Mutating an antibody Fv against a CSD domain-containing protein

The target is a CSD domain-containing protein from the Terrabacteria group.

Target sequence: MPVGTVRVYSPRRGSGFIVPDSGGDRVYVHKSGIATEGDGPRMTLEVGQRVEFSIGQRPKGPAAVNVRPAPEGSLSPRDTAARDAQLAEAAGAADEASTGGA

Starting Fv, with heavy (HC) and light (LC) chains each numbered sequentially: VH: EVQLQQSGPELVKPGASVKISCKASGYTFTDYSMHWVKQSHGKSLEWVGYTHAKYDVIGYNQKFKSKATLTLDNSSRTAYMELRSLTSEDSAVYYCVRSDYGSGTPHFAYWGQGTTLTVSS VL: DIKMTQSPSSMYASLGERVTITCKASQGIYKLLSWFQQKPGKSPKTLIYRASYLADGVPSRFSGSGSGQDYSLTISSLEYEDMGIYYCLQSAAHPRTFGAGTKLELK

A model of the two together, with the target as the first chain:
Amino acid sequence: MPVGTVRVYSPRRGSGFIVPDSGGDRVYVHKSGIATEGDGPRMTLEVGQRVEFSIGQRPKGPAAVNVRPAPEGSLSPRDTAARDAQLAEAAGAADEASTGGA
Amino acid sequence: EVQLQQSGPELVKPGASVKISCKASGYTFTDYSMHWVKQSHGKSLEWVGYTHAKYDVIGYNQKFKSKATLTLDNSSRTAYMELRSLTSEDSAVYYCVRSDYGSGTPHFAYWGQGTTLTVSS
Amino acid sequence: DIKMTQSPSSMYASLGERVTITCKASQGIYKLLSWFQQKPGKSPKTLIYRASYLADGVPSRFSGSGSGQDYSLTISSLEYEDMGIYYCLQSAAHPRTFGAGTKLELK
Repeated sequence: MPVGTVRVYSPRRGSGFIVPDSGGDRVYVHKSGIATEGDGPRMTLEVGQRVEFSIGQRPKGPAAVNVRPAPEGSLSPRDTAARDAQLAEAAGAADEASTGGA
Repeated sequence: EVQLQQSGPELVKPGASVKISCKASGYTFTDYSMHWVKQSHGKSLEWVGYTHAKYDVIGYNQKFKSKATLTLDNSSRTAYMELRSLTSEDSAVYYCVRSDYGSGTPHFAYWGQGTTLTVSS
Repeated sequence: DIKMTQSPSSMYASLGERVTITCKASQGIYKLLSWFQQKPGKSPKTLIYRASYLADGVPSRFSGSGSGQDYSLTISSLEYEDMGIYYCLQSAAHPRTFGAGTKLELK
């Protein structure tokens, strides 16, 4: 199953985009493509969330369907290391933004 | 280091409004979502909603949609929650909470110190 | 709304004891569950995310497990500093919802 990262998702609009790990163009996701658990509340998506999905067809073109959290393996030690690097970059960006924001 | 500094305690009368602030430091404010959580006496916790400045996203718990207004000021790196038409039911400690998602799973990572709101007649 | 049923509501335990606290969701939540510890007068502290992943700086005696609707937090050997109230939170659906909490006290 393709795996990717939610780039943006608006609960109000019920739509957003997924960036696939395989590369290529980002994939549109509508709330109707998100997996459900029977009659209960529909799962939501958030920026930065790792998801697995299939590519389906909608009138406006391809879209992600059967979207759900990525398998547990997608939270490897590599993902932890990437978070640590992101925090270090954010500290540098905060210093740069502070200087530039004058 | 990530810090979330909330405004001080508030004592207000029923029917008034209050605006609680959460000033962020130690990270790029626009890269992370900010959540708000209400803790009522007796230890009950409730999610109020969230904002994300970069994507202009806002989401509310429906229970709080008519009570709370969530806003951001990017220039001051500050999140706000306004609570209106206050009653004693709104007396609680309110937290801002920054998410983390660097490992691909959005979760609550950093909590503000809390703001105590007391609504008394 | 997804209901989170947390058990027990309170418990006493001895130093060095293995402690287990549970949360049951009213539907599957895809392991999108976090655990928090709160000490009196303090903000909550995140212990576990995605059911089983230890947050930075959390001692390895804490662990989480579960899938579907059923989740648990385990403290392998209780220490004095582990006293407090523990909460679970599901983040699979909006609104996000917490369990009612478990107060852990020294015996």

All structures and outcomes here are computed predictions, not laboratory measurements.

Round 1 makes HC Y50F, which is predicted to impair binding severely. This CDR-H2 tyrosine rests against target Pro11, and with phenylalanine the Fv has no reliable placement. Only the hydroxyl is removed, so it probably matters, though the proline contact does not explain why.

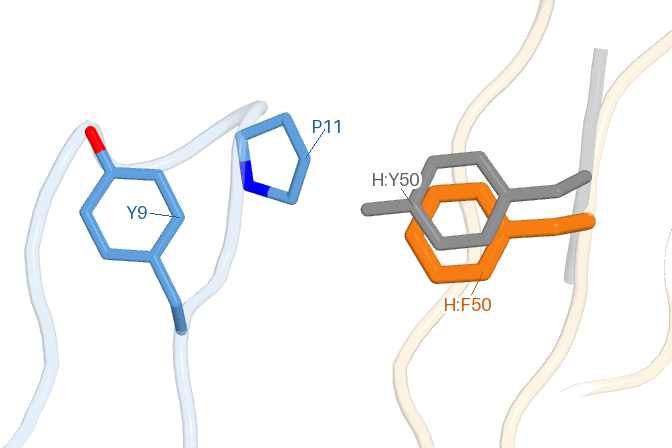
HC Y50F near target Tyr9 and Pro11, with the old side chain gray, the new one orange and target residues blue. Throughout, dashed lines are the polar contacts of just the one model drawn; the text follows the consensus of the predictions, so the two can differ.

In round 2, LC G28T greatly impairs predicted binding. The CDR-L1 glycine only grazes target Glu37, yet the threonine variant yields no convincing complex. The loop may need glycine's backbone freedom or lack room for a branched side chain.

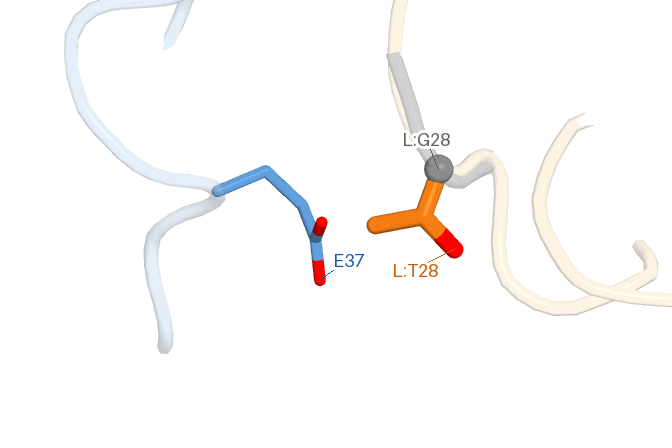
LC G28T beside target Glu37, overlaid on the incumbent's pose.

Round 3 combines HC H107F/HC A109G/LC Y53N and is predicted to improve binding greatly. In CDR-L2, Tyr53 merely brushes target Glu72, whereas the shorter asparagine hydrogen-bonds to it, an amide being a good donor for a carboxylate. Neither mutated CDR-H3 position holds a steady target contact before or after. Nearby, however, HC Tyr101 gains a hydrogen bond to the target Val47 backbone and packing against target Arg83, and HC Ser103 bonds to target Glu72. The loop may be settling differently, but no single mutation can take the credit. All three carry forward in the new incumbent.

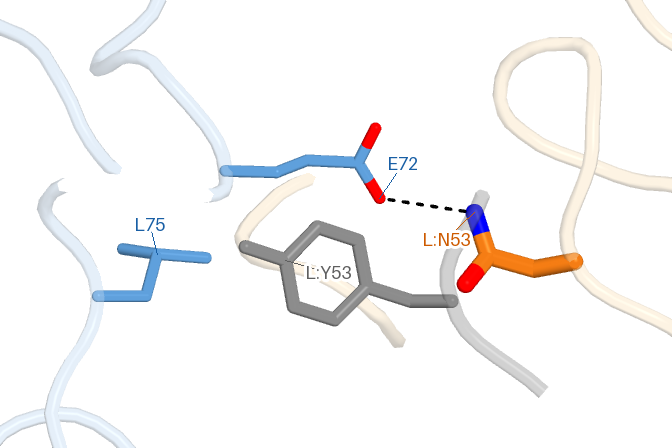
LC Y53N with target Glu72 and Leu75.

Round 4 tries HC G102D, and predicted binding is badly impaired. This CDR-H3 glycine has no lasting target contact, but the aspartate variant cannot be placed with confidence. A charged side chain here may distort the loop between HC Tyr101 and Ser103.

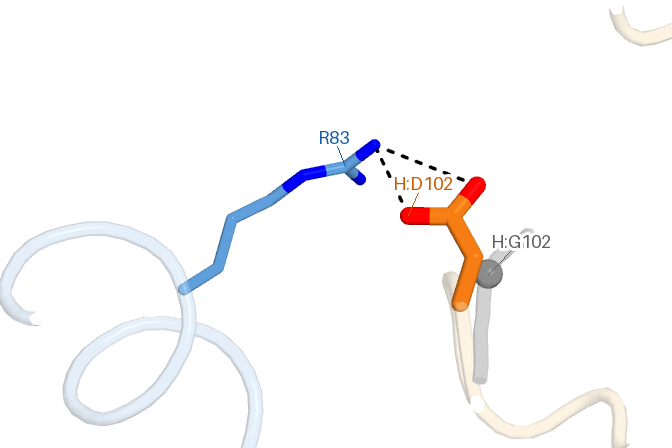
HC G102D near target Arg83.

HC V57L/LC Y30D/LC R96S, in round 5, is predicted to impair binding sharply. In the incumbent, HC Val57 touches target Pro11, and LC Arg96 forms a salt bridge with target Glu46. LC Tyr30 hydrogen-bonds to target Glu37 and also lies against Met43, Arg68 and Pro69. The variant has no dependable binding mode. Putting an acid beside target Glu37 and removing the salt bridge are both plausible causes.

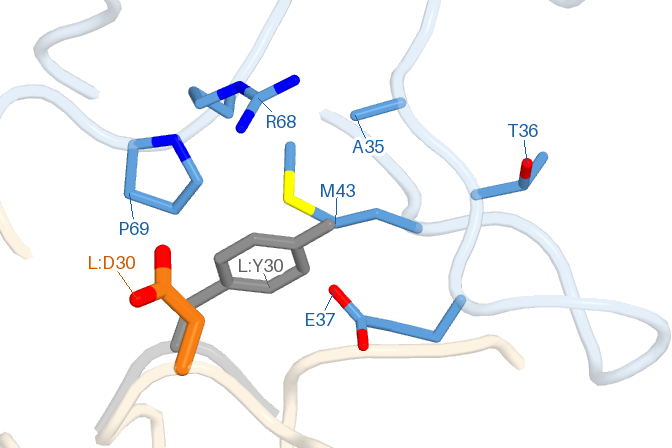
LC Y30D overlaid on the incumbent's pose, among target residues including Glu37, Met43, Arg68 and Pro69.

Round 6 makes LC R96K, which is predicted to improve binding. Lysine keeps the salt bridge from CDR-L3 to target Glu46. LC His94 gains a hydrogen bond to that glutamate, while HC Pro106 loses contact with it. HC Thr105 and the HC Gly104 backbone now bond to target Gln49. The smaller charged group may leave its neighbors room to adjust. This variant becomes the incumbent.

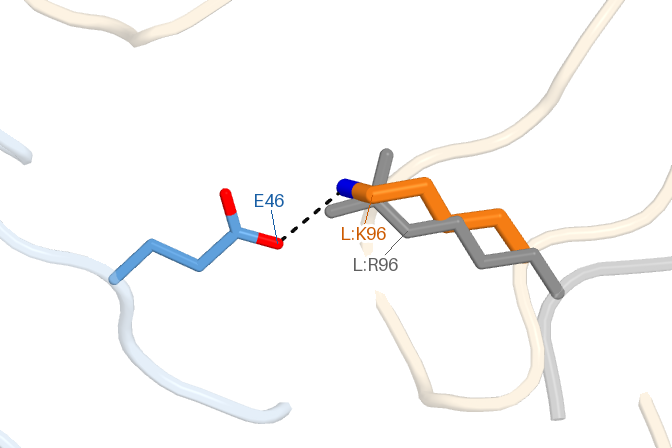
LC R96K with target Glu46.

For round 7, HC Y55L/HC Y110F/LC N53L is predicted to impair binding. In CDR-H2, Leu55 keeps the tyrosine's contacts with target Val8 and Val47 but no longer reaches Arg7. HC Phe110 loses the hydrogen bond and packing with target Asp84, and LC Leu53 loses the bond to target Glu72. Despite some new packing elsewhere, HC Tyr32 also gives up its bond to target Asp84. Removing polar partners from these acids is a likely cost, and the incumbent stays.

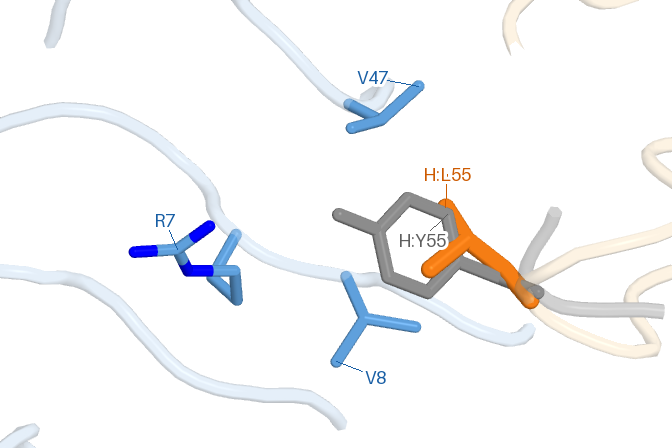
HC Y55L with target Arg7, Val8 and Val47.

Round 8 introduces HC G59H and strongly impairs modelled binding. Histidine presses against target Pro11, which the CDR-H2 glycine hardly reaches, but the Fv shifts. HC Tyr50 moves from target Pro11 to Glu46, HC Tyr32 loses its bond to target Asp84, and HC Tyr101 its packing with target Arg83. The added bulk seems to buy a local contact at the expense of the wider fit.

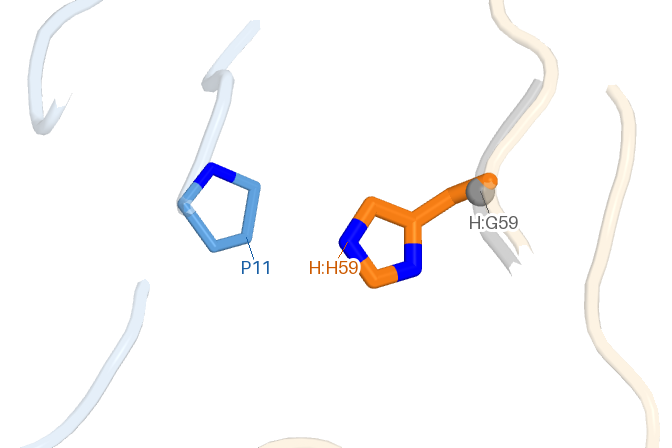
HC G59H beside target Pro11, with the incumbent overlaid on the new pose.

With HC Y32F/HC Y50E/HC D100Y, round 9 is predicted to impair binding heavily. In the incumbent, CDR-H1 Tyr32 leans on target Arg83 and hydrogen-bonds to Asp84. CDR-H3 Asp100 bonds to the target Asp84 backbone despite their like charges. The mutations remove that repulsion, but they also delete a bonding hydroxyl and replace the ring at target Pro11 with a charge. No credible complex emerges, and the causes cannot be separated.

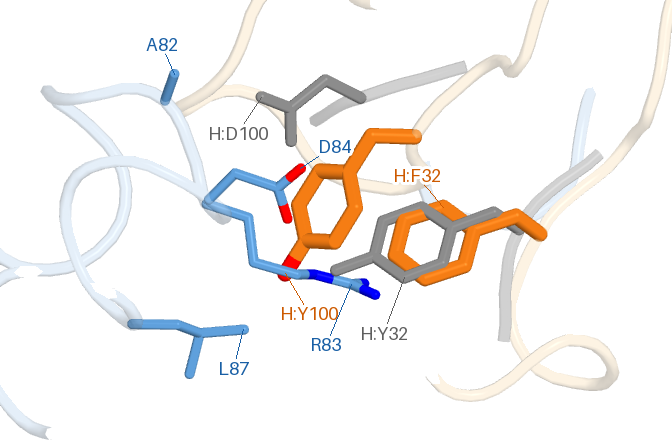
HC Y32F/HC D100Y overlaid on the incumbent's pose, near target Ala82, Arg83, Asp84 and Leu87.

Round 10 tests HC Y50V/LC L32Y/LC A93D, and computed binding is greatly impaired. Beforehand, HC Tyr50 meets target Pro11, LC Leu32 meets target Pro69, and LC Ala93 skims target Pro41, Arg42 and Thr44. Afterward, the Fv's position is uncertain. Losing HC Tyr50 could be enough, given round 1, though the added LC bulk and charge may contribute.

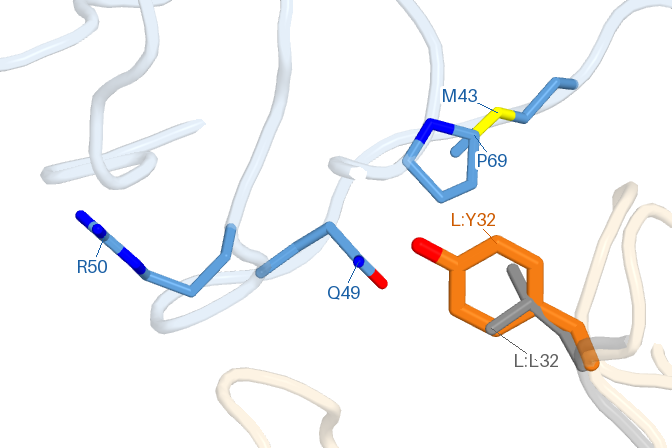
LC L32Y overlaid on the incumbent's pose, near target Met43, Gln49, Arg50 and Pro69.

In round 11, HC P106N/LC L32I/LC D56Y is predicted to impair binding severely. In CDR-H3, Asn106 trades proline's packing against target Gln49 for a hydrogen bond to the target Val47 backbone. LC Ile32 still touches target Pro69, while LC Tyr56 loses the aspartate's contact with target Ala85. HC Tyr32, Tyr101 and Gly104 also lose interactions. Proline may help hold CDR-H3 in shape, but its effect is not isolated.

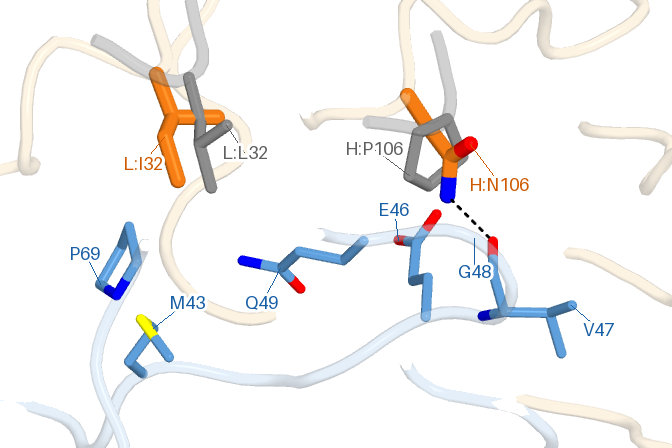
HC P106N/LC L32I with target residues including Val47, Gln49 and Pro69.

LC R50Y, the round 12 mutation, sharply impairs predicted binding. The CDR-L2 arginine hydrogen-bonds to the target Ala70 backbone and lies along Glu72, whereas tyrosine keeps only the packing. The Fv moves, and although LC Lys31 gains a salt bridge to target Glu72, HC Tyr32, Tyr101 and Ser103 lose interactions. A long, positive donor appears to suit this acidic patch better than a ring.

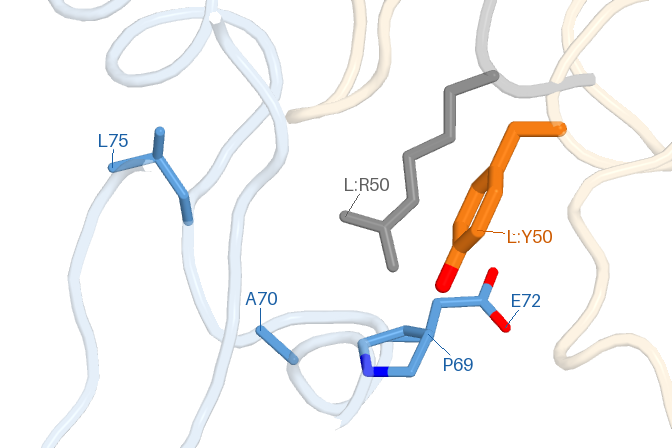
LC R50Y with target Pro69, Ala70, Glu72 and Leu75.

Round 13 combines HC Y32V/HC D100Y/LC Y30T and is predicted to impair binding greatly. It replaces HC residues that hydrogen-bond to target Asp84, along with the CDR-L1 ring spanning target Glu37, Met43 and Pro69. The variant finds no trustworthy placement. Valine and threonine are probably too short to stand in for the tyrosines, though HC D100Y may also be responsible.

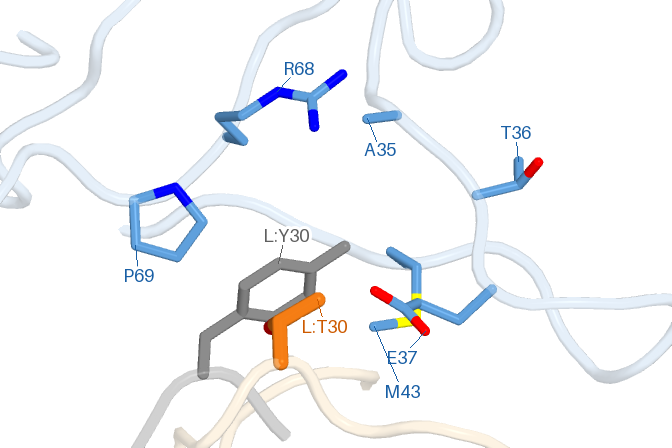
LC Y30T among target residues including Glu37, Met43 and Pro69.

Round 14 makes HC R98Y, and predicted binding is heavily impaired. The arginine, at the base of CDR-H3, forms a salt bridge with target Asp84. With tyrosine the complex is poorly defined, which suggests that the positive charge matters or that a ring fits badly here.

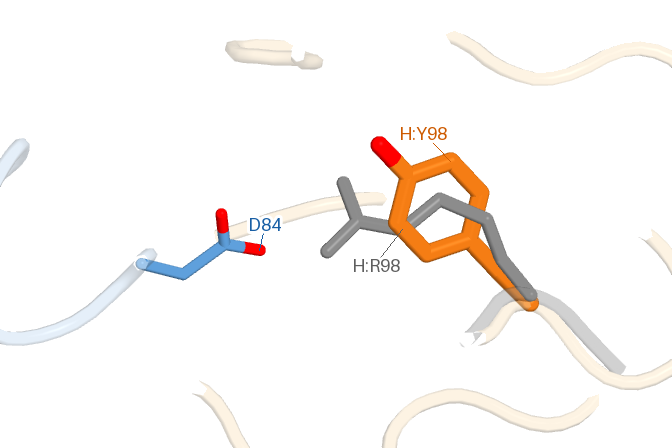
HC R98Y beside target Asp84, overlaid on the incumbent's pose.

In round 15, LC H94Y is predicted to impair binding by a wide margin. Like the histidine, this CDR-L3 tyrosine sits against target Thr44 and Glu46 and hydrogen-bonds to the latter. It also reaches target Pro11, so the contacts do not explain the loss.

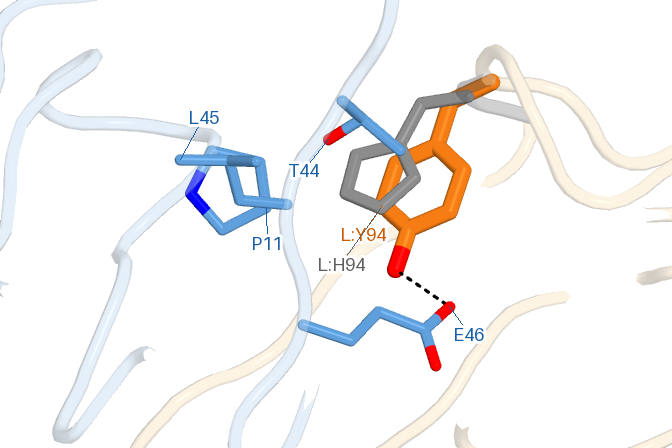
LC H94Y with target Pro11, Thr44, Leu45 and Glu46.

The best design is the incumbent from round 6. It carries HC H107F/HC A109G/LC Y53N/LC R96K and is predicted to bind far better than the starting Fv.

Final sequence: VH: EVQLQQSGPELVKPGASVKISCKASGYTFTDYSMHWVKQSHGKSLEWVGYTHAKYDVIGYNQKFKSKATLTLDNSSRTAYMELRSLTSEDSAVYYCVRSDYGSGTPFFGYWGQGTTLTVSS VL: DIKMTQSPSSMYASLGERVTITCKASQGIYKLLSWFQQKPGKSPKTLIYRASNLADGVPSRFSGSGSGQDYSLTISSLEYEDMGIYYCLQSAAHPKTFGAGTKLELK

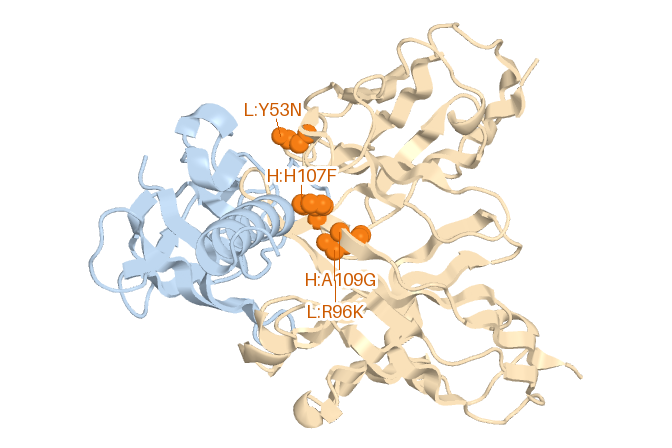
The final complex, with the target pale blue, the Fv pale orange and side chains that differ from the start as orange spheres.

The predictions favor a binder that meets this target's acidic residues with positive charges and hydrogen-bond donors. Target Glu46 pairs with LC Lys96, preferred over arginine, and LC His94, preferred over tyrosine. Target Glu72 is served by LC Asn53, LC Arg50 and HC Ser103, and target Asp84 by HC Arg98 and the tyrosines at HC 32 and 110.

They also favor keeping tyrosines on the less polar patches: HC Tyr50 at target Pro11, HC Tyr55 at target Arg7, Val8 and Val47, and LC Tyr30 at target Met43 and Pro69. In the final model, CDR-H3 adds backbone hydrogen bonds to target Arg50, Asp79 and Arg83, and HC Phe107 rests against target Ala82.

The predictions argue against replacing the glycines at HC 59, HC 102 and LC 28, swapping the contacting arginines for tyrosine, or stripping polar groups from the interface. An extra local contact is no guarantee of better predicted binding, especially when the HC interactions with target Arg83 and Asp84 are disturbed.